Student: The target is a bacterial YEATS domain-containing protein.

Target sequence: MNLRLRNAWKYTGDDLWDWRVFLEDDGTGDLDEVEWVEYLLHPTFPQPRRIRKDRDSQFSLSTRGWGVFLIRAFAHTRDGEKIKLQHQLHLSYDPEEGETD

Starting minibinder: QSEEEERRELLERLGEEIEELAELYEEWKRQGGKSKEIWRAFRRKASEILQEAYERMDVSIFEELGVADVLNADMEEALAYLQRLFEALQQQ

Structure prediction before any mutation:
């Protein structure tokens, strides 16, 4: 199965970013086999376990901050598989919205 | 190397790194609280400390400290949290 996490960000000034993390299948269609995603944020976040079920947004989770960390996630497939995913959150002062890999 | 030795080495390193952050905070204040260069250095190191603590330590320590939203906090609040984290880690 070809699934990975990516993130996008928007610098909002004052050393803070709006950012989002989402699932990518690179056009294979494997996103359609995912039922829901469980994100595990750094334990200092309020409610660090976040559940996303919205396929149309690529199971996107949006939040805010200045700190970076290794985002962990599990993609739960319709046939009952649990796929472990990881992504190093990236934020930049670049005024363009960006995604990293 | 025993788990006890690894923990001792980690605590020594974290203590030094948090002292460095405290020095960055004092210098940031001396410069009028406007230096982006100092803040960038602070947030990079703070992120690294928190990530390493998450990877190497029992996550229950974060539950004991409570919700702080540290990776969204200002420099003073983030430093205070890290100092509390270090004190708590020394008591385990």
């Amino acid at each position: 199965m070809n699934l990975r996490l990516r993130n996008a960000w928007k610098y909002t000034g004052d050393d803070l970013w709006d950012w989002r993390v989402f699932l990518e299948d690179d056009g294979t269609g494997d996103l359609d086999e995912v039922e829901w995603v469980e994100y595990l944020l750094h334990p200092t976040f309020p409610q660090p376990r976040r559940i996303r079920k919205d396929r149309d947004s690529q199971f996107s989770l949006s939040t805010r901050g200045w700190g970076v960390f290794l985002i962990r996630a599990f993609a739960h497939t319709r046939d009952g598989e649990k796929i472990k995913l990881q992504h190093q959150l990236h934020l930049s002062y670049d005024p363009e919205e960006g995604e990293t890999d | 190397q025993s788990e006890e030795e690894e923990r001792r080495e980690l605590l020594e390193r974290l203590g030094e790194e948090i002292e460095e952050l405290a020095e960055l905070y004092e210098e940031w204040k001396r410069q009028g609280g406007k230096s982006k260069e100092i803040w960038r250095a602070f947030r990079r190191k703070a992120s690294e400390i928190l990530q390493e603590a998450y990877e190497r330590m029992d996550v229950s320590i974060f539950e004991e400290l409570g919700v702080a939203d540290v990776l969204n906090a200002d420099m003073e609040e983030a430093l205070a949290y890290l100092q509390r984290l270090f004190e708590a880690l020394q008591q385990q």

Tutor: All structures and effects on binding here are computed predictions, with no experiment to confirm them.

Student: What comes of changing the binder's glutamine 51 to asparagine, tyrosine 54 to tryptophan and asparagine 72 to glycine?

Tutor: This design outperforms the start in silico and becomes the incumbent, the base for further replacements. Trp54 gives up tyrosine's hydrogen bond to target Arg72, but its broader ring lies against Arg72 and Leu41 as well as His42 and Pro43. The shorter Asn51 bonds to the target backbone at Val68 instead of Leu70. Gly72 only grazes the target, and binder Asp69 loses its contacts. Wider aromatic packing may help, though no replacement is tested alone.

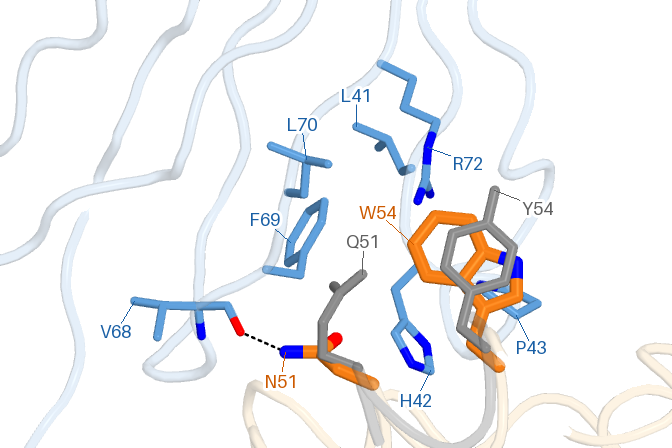
Tyrosine 54 to tryptophan and glutamine 51 to asparagine, old side chains gray and new orange, with target residues including His42, Val68 and Arg72 in blue. In every panel, a dashed line is a polar contact in that particular model; the text counts only contacts that most of the models share.

Student: What about arginine 56 to isoleucine with valine 59 to glutamate?

Tutor: It underperforms the incumbent badly in silico, and no reliable binding arrangement emerges. Binder Arg56 has no stable target contact, while Val59 rests on target Pro43. A charge beside that nonpolar ring may be costly, but either replacement could be responsible.

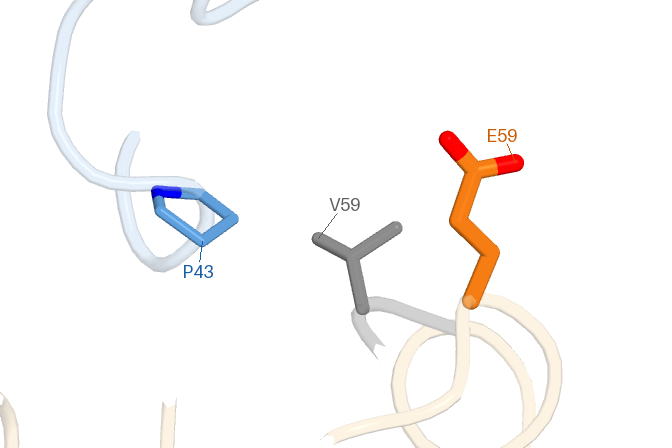
Valine 59 to glutamate beside target Pro43, overlaid on the incumbent's pose.

Student: And tryptophan 39 to asparagine with phenylalanine 62 to tyrosine?

Tutor: In silico, this pair underperforms. Binder Trp39 hydrogen-bonds to target Asp15 and covers both Asp15 and Trp66, whereas the small asparagine merely brushes Asp15. Tyr62 keeps target Pro43 and Thr44 but loses His42, and binder Val59 leaves Pro43. Reduced packing at both sites is a plausible cause.

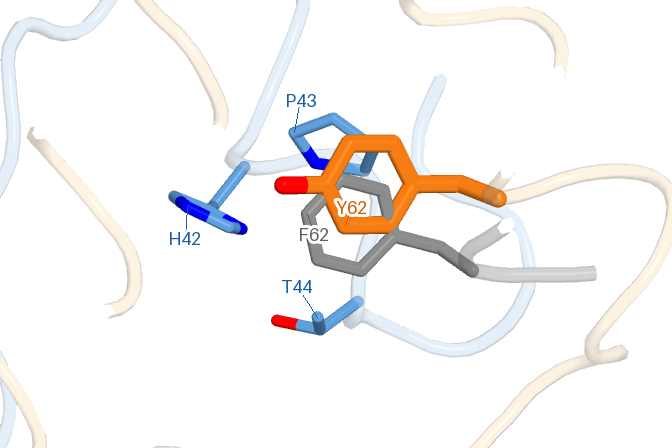
Phenylalanine 62 to tyrosine near target His42, Pro43 and Thr44.

Student: How about phenylalanine 62 to tryptophan, glycine 66 to arginine and leucine 71 to phenylalanine?

Tutor: The combination underperforms in silico. Trp62 keeps the same partners, Arg66 bonds to the backbone of target Pro43, and Phe71 adds target Phe45 while losing a backbone bond to Gly67. Binder Glu55 gains a salt bridge to target Arg72, but binder Val59 and Val67 leave target Pro43 and Pro46. These mixed changes don't single out a cause.

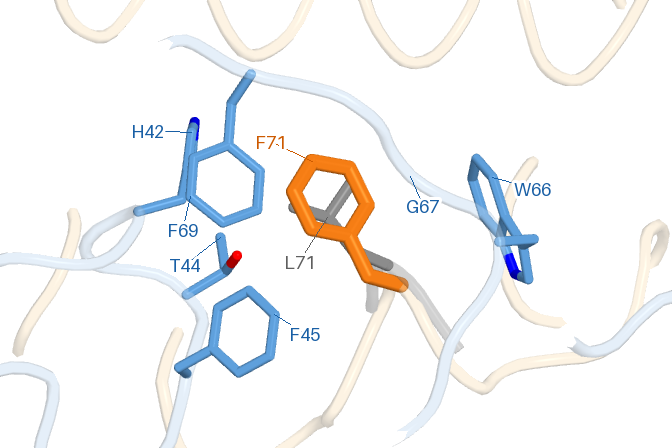
Leucine 71 to phenylalanine among target His42, Phe45, Trp66 and Phe69.

Student: What happens with leucine 50 to asparagine and valine 67 to tryptophan?

Tutor: The design underperforms by a wide margin in silico, with no dependable pose. In the incumbent, Leu50 lies against target His42 and Val67 against target Pro46. Asparagine may offer too little nonpolar surface, or tryptophan may crowd the binder's loop.

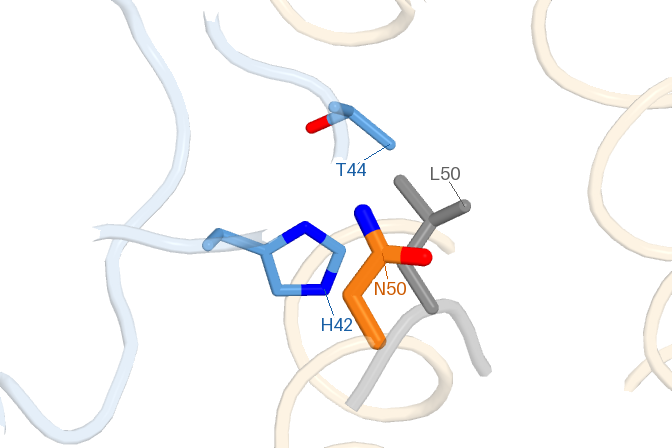
Leucine 50 to asparagine near target His42 and Thr44.

Student: And tryptophan 39 to asparagine, tryptophan 54 to isoleucine and leucine 71 to serine?

Tutor: Together they underperform severely in silico, leaving the binder's placement uncertain. Each shrinks a side chain that meets the target. Binder Leu71, for instance, nestles among target His42, Trp66 and Phe69, rings that a small polar serine would probably cover poorly.

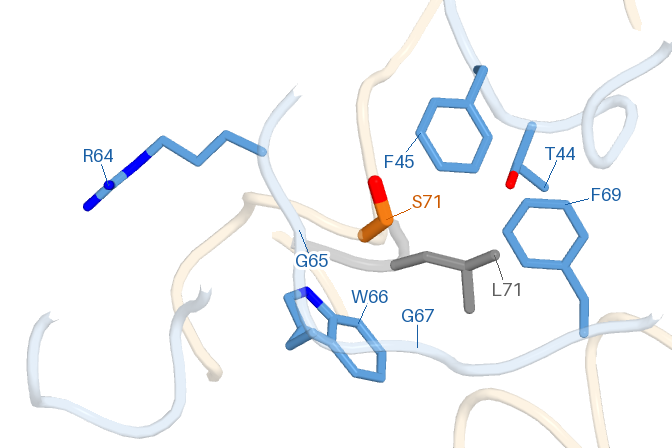
Leucine 71 to serine beside target Phe45, Trp66 and Phe69.

Student: What of arginine 43 to tyrosine with phenylalanine 62 to tyrosine?

Tutor: In silico it underperforms heavily, and the new contacts can't be trusted. Binder Arg43 runs along target Trp17 and Trp66 and bonds to the latter's backbone, a reach that a stiff ring may not reproduce. Tyr62 again appears in a losing design, though again with company.

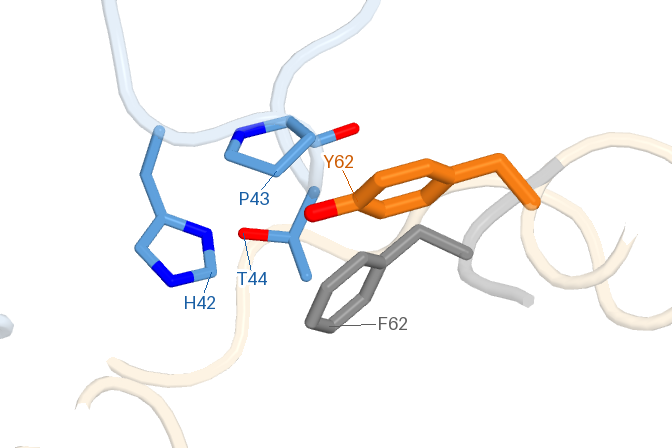
Phenylalanine 62 to tyrosine on the incumbent's pose, with target His42, Pro43 and Thr44.

Student: How do tryptophan 54 to phenylalanine, phenylalanine 62 to tryptophan and glycine 72 to asparagine fare?

Tutor: They greatly underperform in silico, yielding no convincing complex. Binder Trp54 and Phe62 both meet target His42 and Pro43, so resizing the two rings together may spoil a shared fit. The effect of restoring the binder's Asn72 can't be separated out.

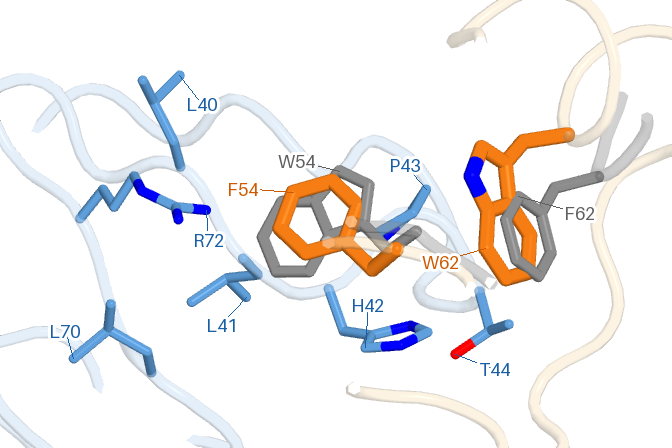
Tryptophan 54 to phenylalanine and phenylalanine 62 to tryptophan around target His42, Pro43 and Arg72.

Student: What about valine 70 to histidine with leucine 71 to tryptophan?

Tutor: This design underperforms sharply in silico. His70 keeps target Thr44 and adds Trp66, and binder Arg43 gains a hydrogen bond to target Tyr93. However, Trp71 touches only target Phe45 and Gly67, giving up leucine's packing with His42, Trp66 and Phe69 and its backbone bonds. Tryptophan may be too large to settle among those rings.

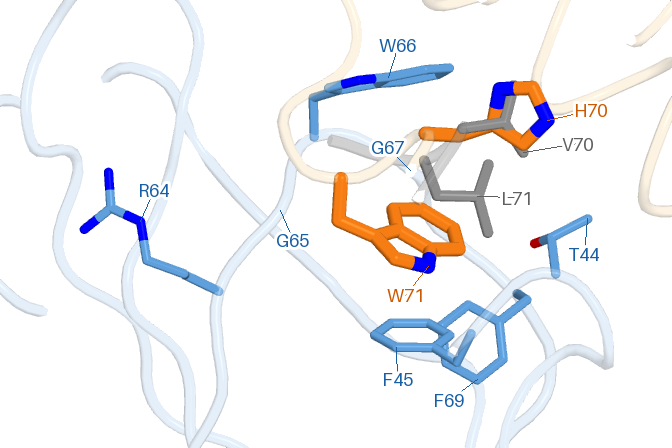
Leucine 71 to tryptophan and valine 70 to histidine near target Thr44, Phe45 and Trp66.

Student: And tryptophan 39 to phenylalanine, arginine 43 to tryptophan and tyrosine 81 to glutamate?

Tutor: The trio underperforms badly in silico, without a credible pose. Phenylalanine cannot supply Trp39's hydrogen bond to target Asp15, tryptophan lacks Arg43's charge and flexibility, and glutamate removes the ring resting on target Thr44. Any of these could matter.

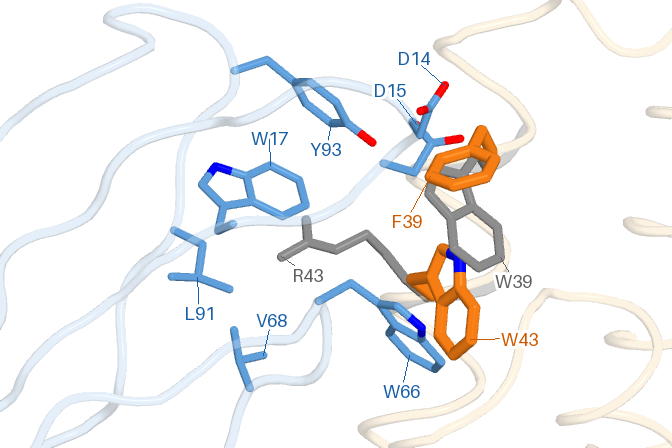
Arginine 43 to tryptophan and tryptophan 39 to phenylalanine on the incumbent's pose, near target Asp15, Trp17 and Trp66.

Student: Suppose we take tryptophan 39 to tyrosine, arginine 43 to tyrosine and glycine 72 to leucine?

Tutor: By a large margin, that underperforms in silico, and its geometry is unresolved. Binder Trp39 and Arg43 both lean on target Trp66, and tyrosines may fit there less well. Leucine could also restrict a loop that glycine leaves flexible.

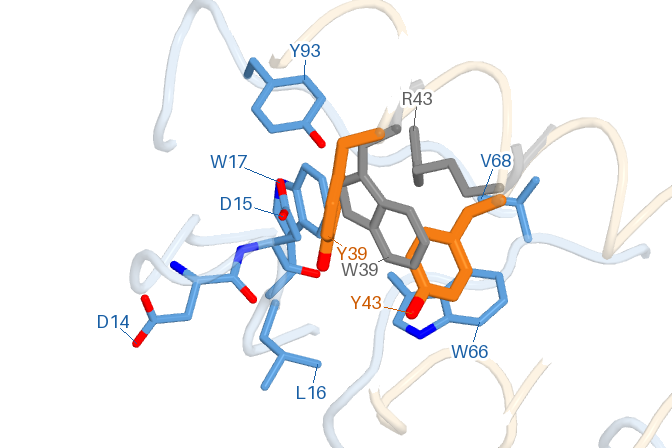
Arginine 43 to tyrosine and tryptophan 39 to tyrosine on the incumbent's pose, beside target Asp15, Trp66 and Tyr93.

Student: What follows from leucine 50 to glutamate, valine 70 to glutamate and leucine 71 to alanine?

Tutor: The design underperforms severely in silico, with no reliable placement. Charges replace nonpolar side chains facing target His42 and Thr44, where shedding their water is probably costly. Alanine would also leave space unfilled beside target Trp66 and Phe69.

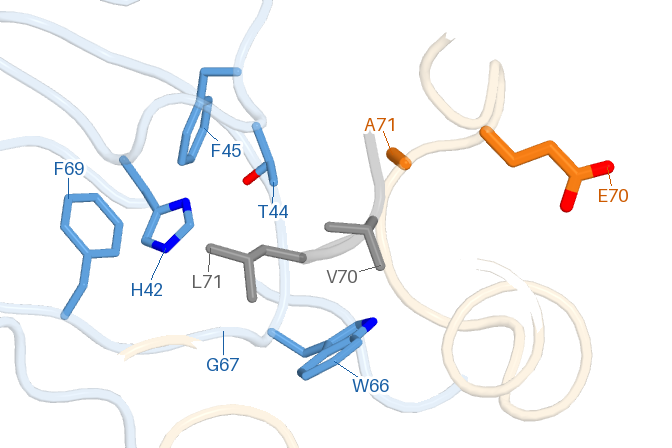
Leucine 71 to alanine and valine 70 to glutamate on the incumbent's pose, with target Thr44, Trp66 and Phe69.

Student: And lysine 36 to histidine with alanine 78 to glycine?

Tutor: In silico, the pair greatly underperforms and gives no trustworthy pose. Binder Lys36 only skims target Tyr11, and Ala78 touches target Trp66. Such modest contacts hardly explain the drop, although glycine might destabilize the binder's fourth helix.

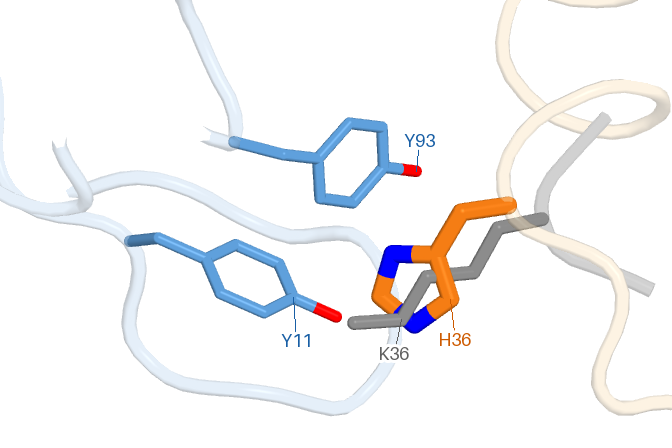
Lysine 36 to histidine near target Tyr11 and Tyr93.

Student: How about serine 47 to arginine with leucine 71 to valine?

Tutor: It underperforms heavily in silico, and the complex is poorly defined. Binder Ser47 hydrogen-bonds to the backbone of target Val68, where arginine may lack room. Valine, shorter than leucine, may not reach far enough among the target's aromatic rings.

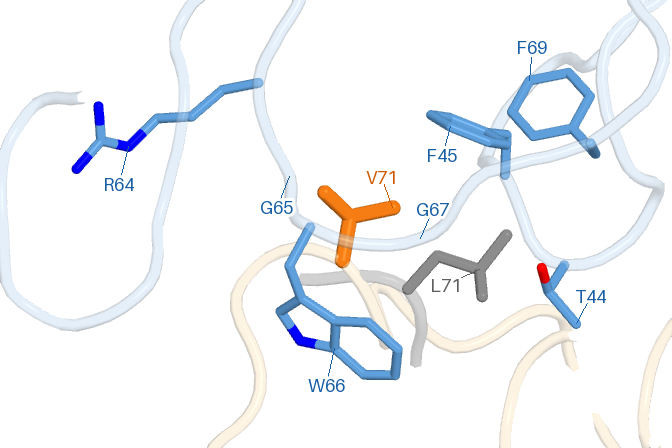
Leucine 71 to valine on the incumbent's pose, among target Phe45, Trp66 and Phe69.

Student: How about serine 47 to asparagine with leucine 71 to phenylalanine?

Tutor: This design far outperforms the incumbent in silico and takes its place, so both replacements carry forward. Asn47 keeps the bond to target Val68's backbone and adds contact with Gly67. Phe71 retains leucine's packing partners and reaches target Phe45, though its backbone bond to Gly67 goes. Binder Arg43 shifts its hydrogen bond from target Trp66 to Tyr93, and binder Ala46 and Ala78 leave Trp66.

A phenyl ring plausibly fills this aromatic pocket without overfilling it. Still, Phe71 also appears in an earlier design that underperforms, so the credit belongs to the pair.

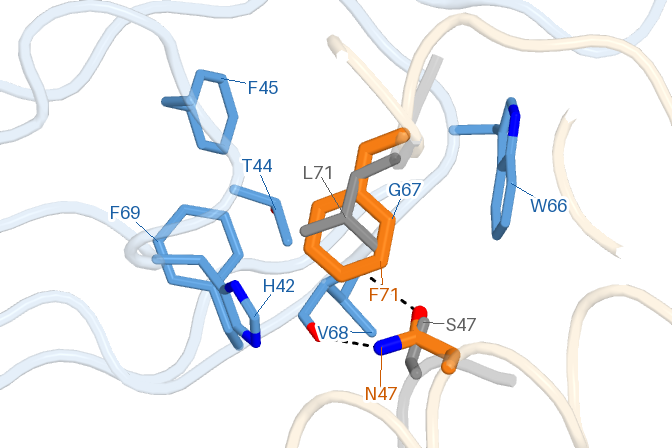
Leucine 71 to phenylalanine and serine 47 to asparagine with target Phe45, Trp66, Gly67 and Val68.

Student: What about arginine 43 to lysine, leucine 50 to tyrosine and valine 67 to proline?

Tutor: Against the new incumbent, it underperforms drastically in silico, with no dependable structure. The incumbent's Arg43 forms a salt bridge with target Asp15, lies on Trp66 and bonds to Tyr93. Lysine keeps the charge but may not manage all that. Tyrosine could crowd target His42, and proline could reshape the binder's loop.

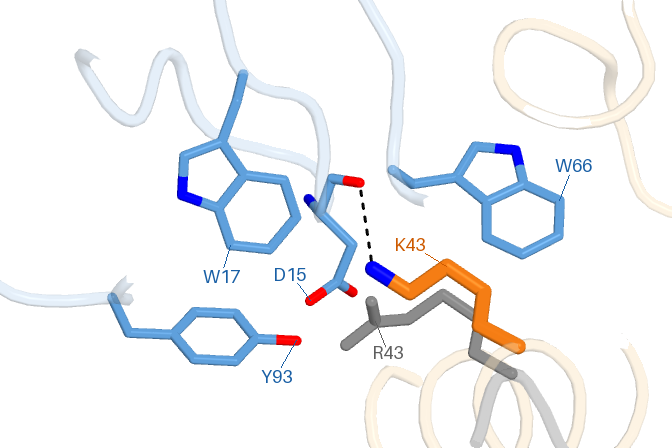
Arginine 43 to lysine near target Asp15, Trp66 and Tyr93.

Student: And phenylalanine 62 to tryptophan with phenylalanine 86 to histidine?

Tutor: It roughly ties in silico, so the incumbent stays. Trp62 meets target His42, Pro43 and Thr44 just as phenylalanine does, and binder position 86 has no lasting target contact either way. Binder Arg43 gains a bond to target Asp15's backbone, while binder Val59 loses Pro43. The larger ring seems tolerated here, without evident benefit.

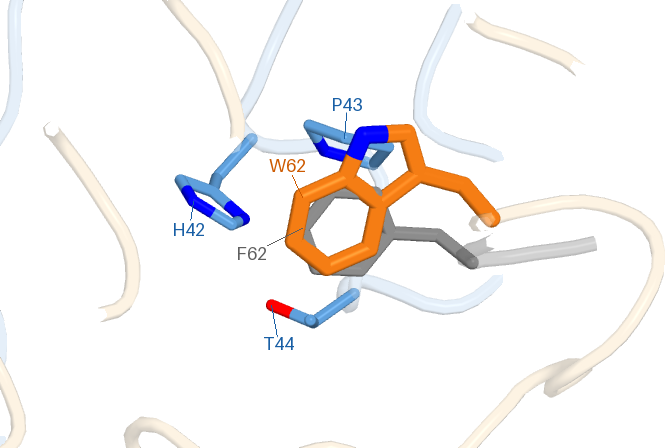
Phenylalanine 62 to tryptophan beside target His42, Pro43 and Thr44.

Student: What happens with asparagine 47 to phenylalanine and glycine 72 to aspartate?

Tutor: They underperform by a long way in silico. Phe47 touches more of the target, including His42, Trp66 and Phe69, but loses the hydrogen bond to Val68, and Asp72 finds no stable partner. The binder shifts: its Asn51 and Val67 gain target His42 and Pro48, while its Trp39 leaves target Trp66 and its Arg40 and Arg43 leave target Tyr93. Added bulk may displace the helix, so more local contact need not mean a better fit.

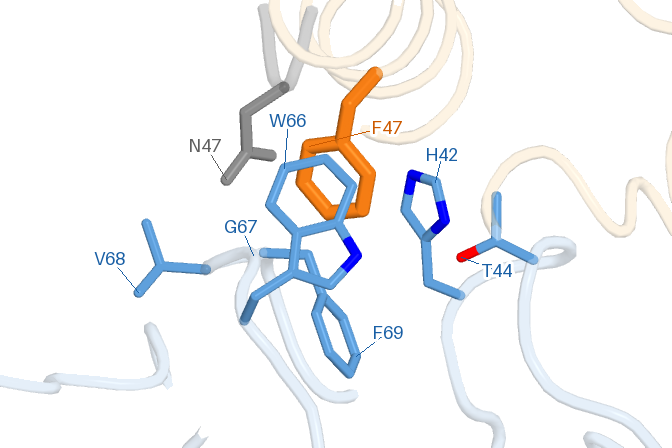
Asparagine 47 to phenylalanine among target His42, Trp66, Val68 and Phe69.

Student: Which design is best overall?

Tutor: The incumbent, which far outperforms the start in silico and has a confidently predicted interface. It carries serine 47 to asparagine, glutamine 51 to asparagine, tyrosine 54 to tryptophan, leucine 71 to phenylalanine and asparagine 72 to glycine.

Final sequence: QSEEEERRELLERLGEEIEELAELYEEWKRQGGKSKEIWRAFRRKANEILNEAWERMDVSIFEELGVADVFGADMEEALAYLQRLFEALQQQ

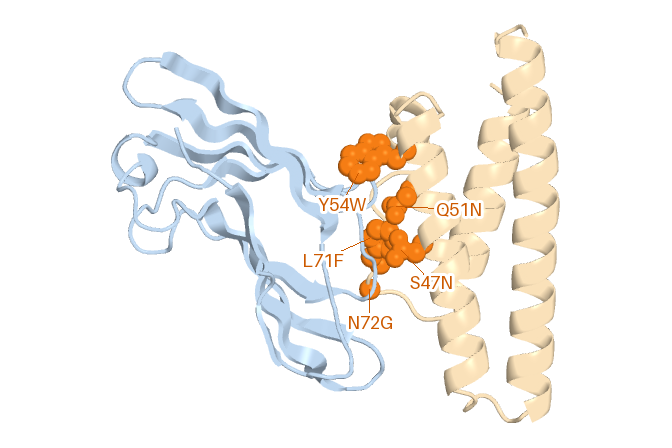
The whole final complex, with the target pale blue, the binder pale orange and side chains that differ from the start as orange spheres.

Student: So what does this target want from a binder?

Tutor: Since the replacements come in groups, preferences at single positions are inferences. The predictions favor phenylalanine at binder position 71, seated among target His42, Phe45, Trp66 and Phe69, with the binder's loop backbone hydrogen-bonding to target Thr44 and Trp66. They favor compact polar side chains, here asparagines, at binder positions 47 and 51 to meet the backbone of target Val68.

Over the target loop from His42 to Pro46, they favor aromatic and nonpolar cover from binder Trp54, Phe62, Tyr81 and valines 59, 67 and 70, with Leu50 alongside. Near target Asp15, Trp66 and Tyr93, they favor keeping binder Trp39, Arg40 and Arg43, which combine packing with hydrogen bonds or salt bridges.

They disfavor designs with small side chains or tryptophan at binder position 71, bulk at 47, glutamate at the nonpolar contacts, or replacements of Trp39 and Arg43.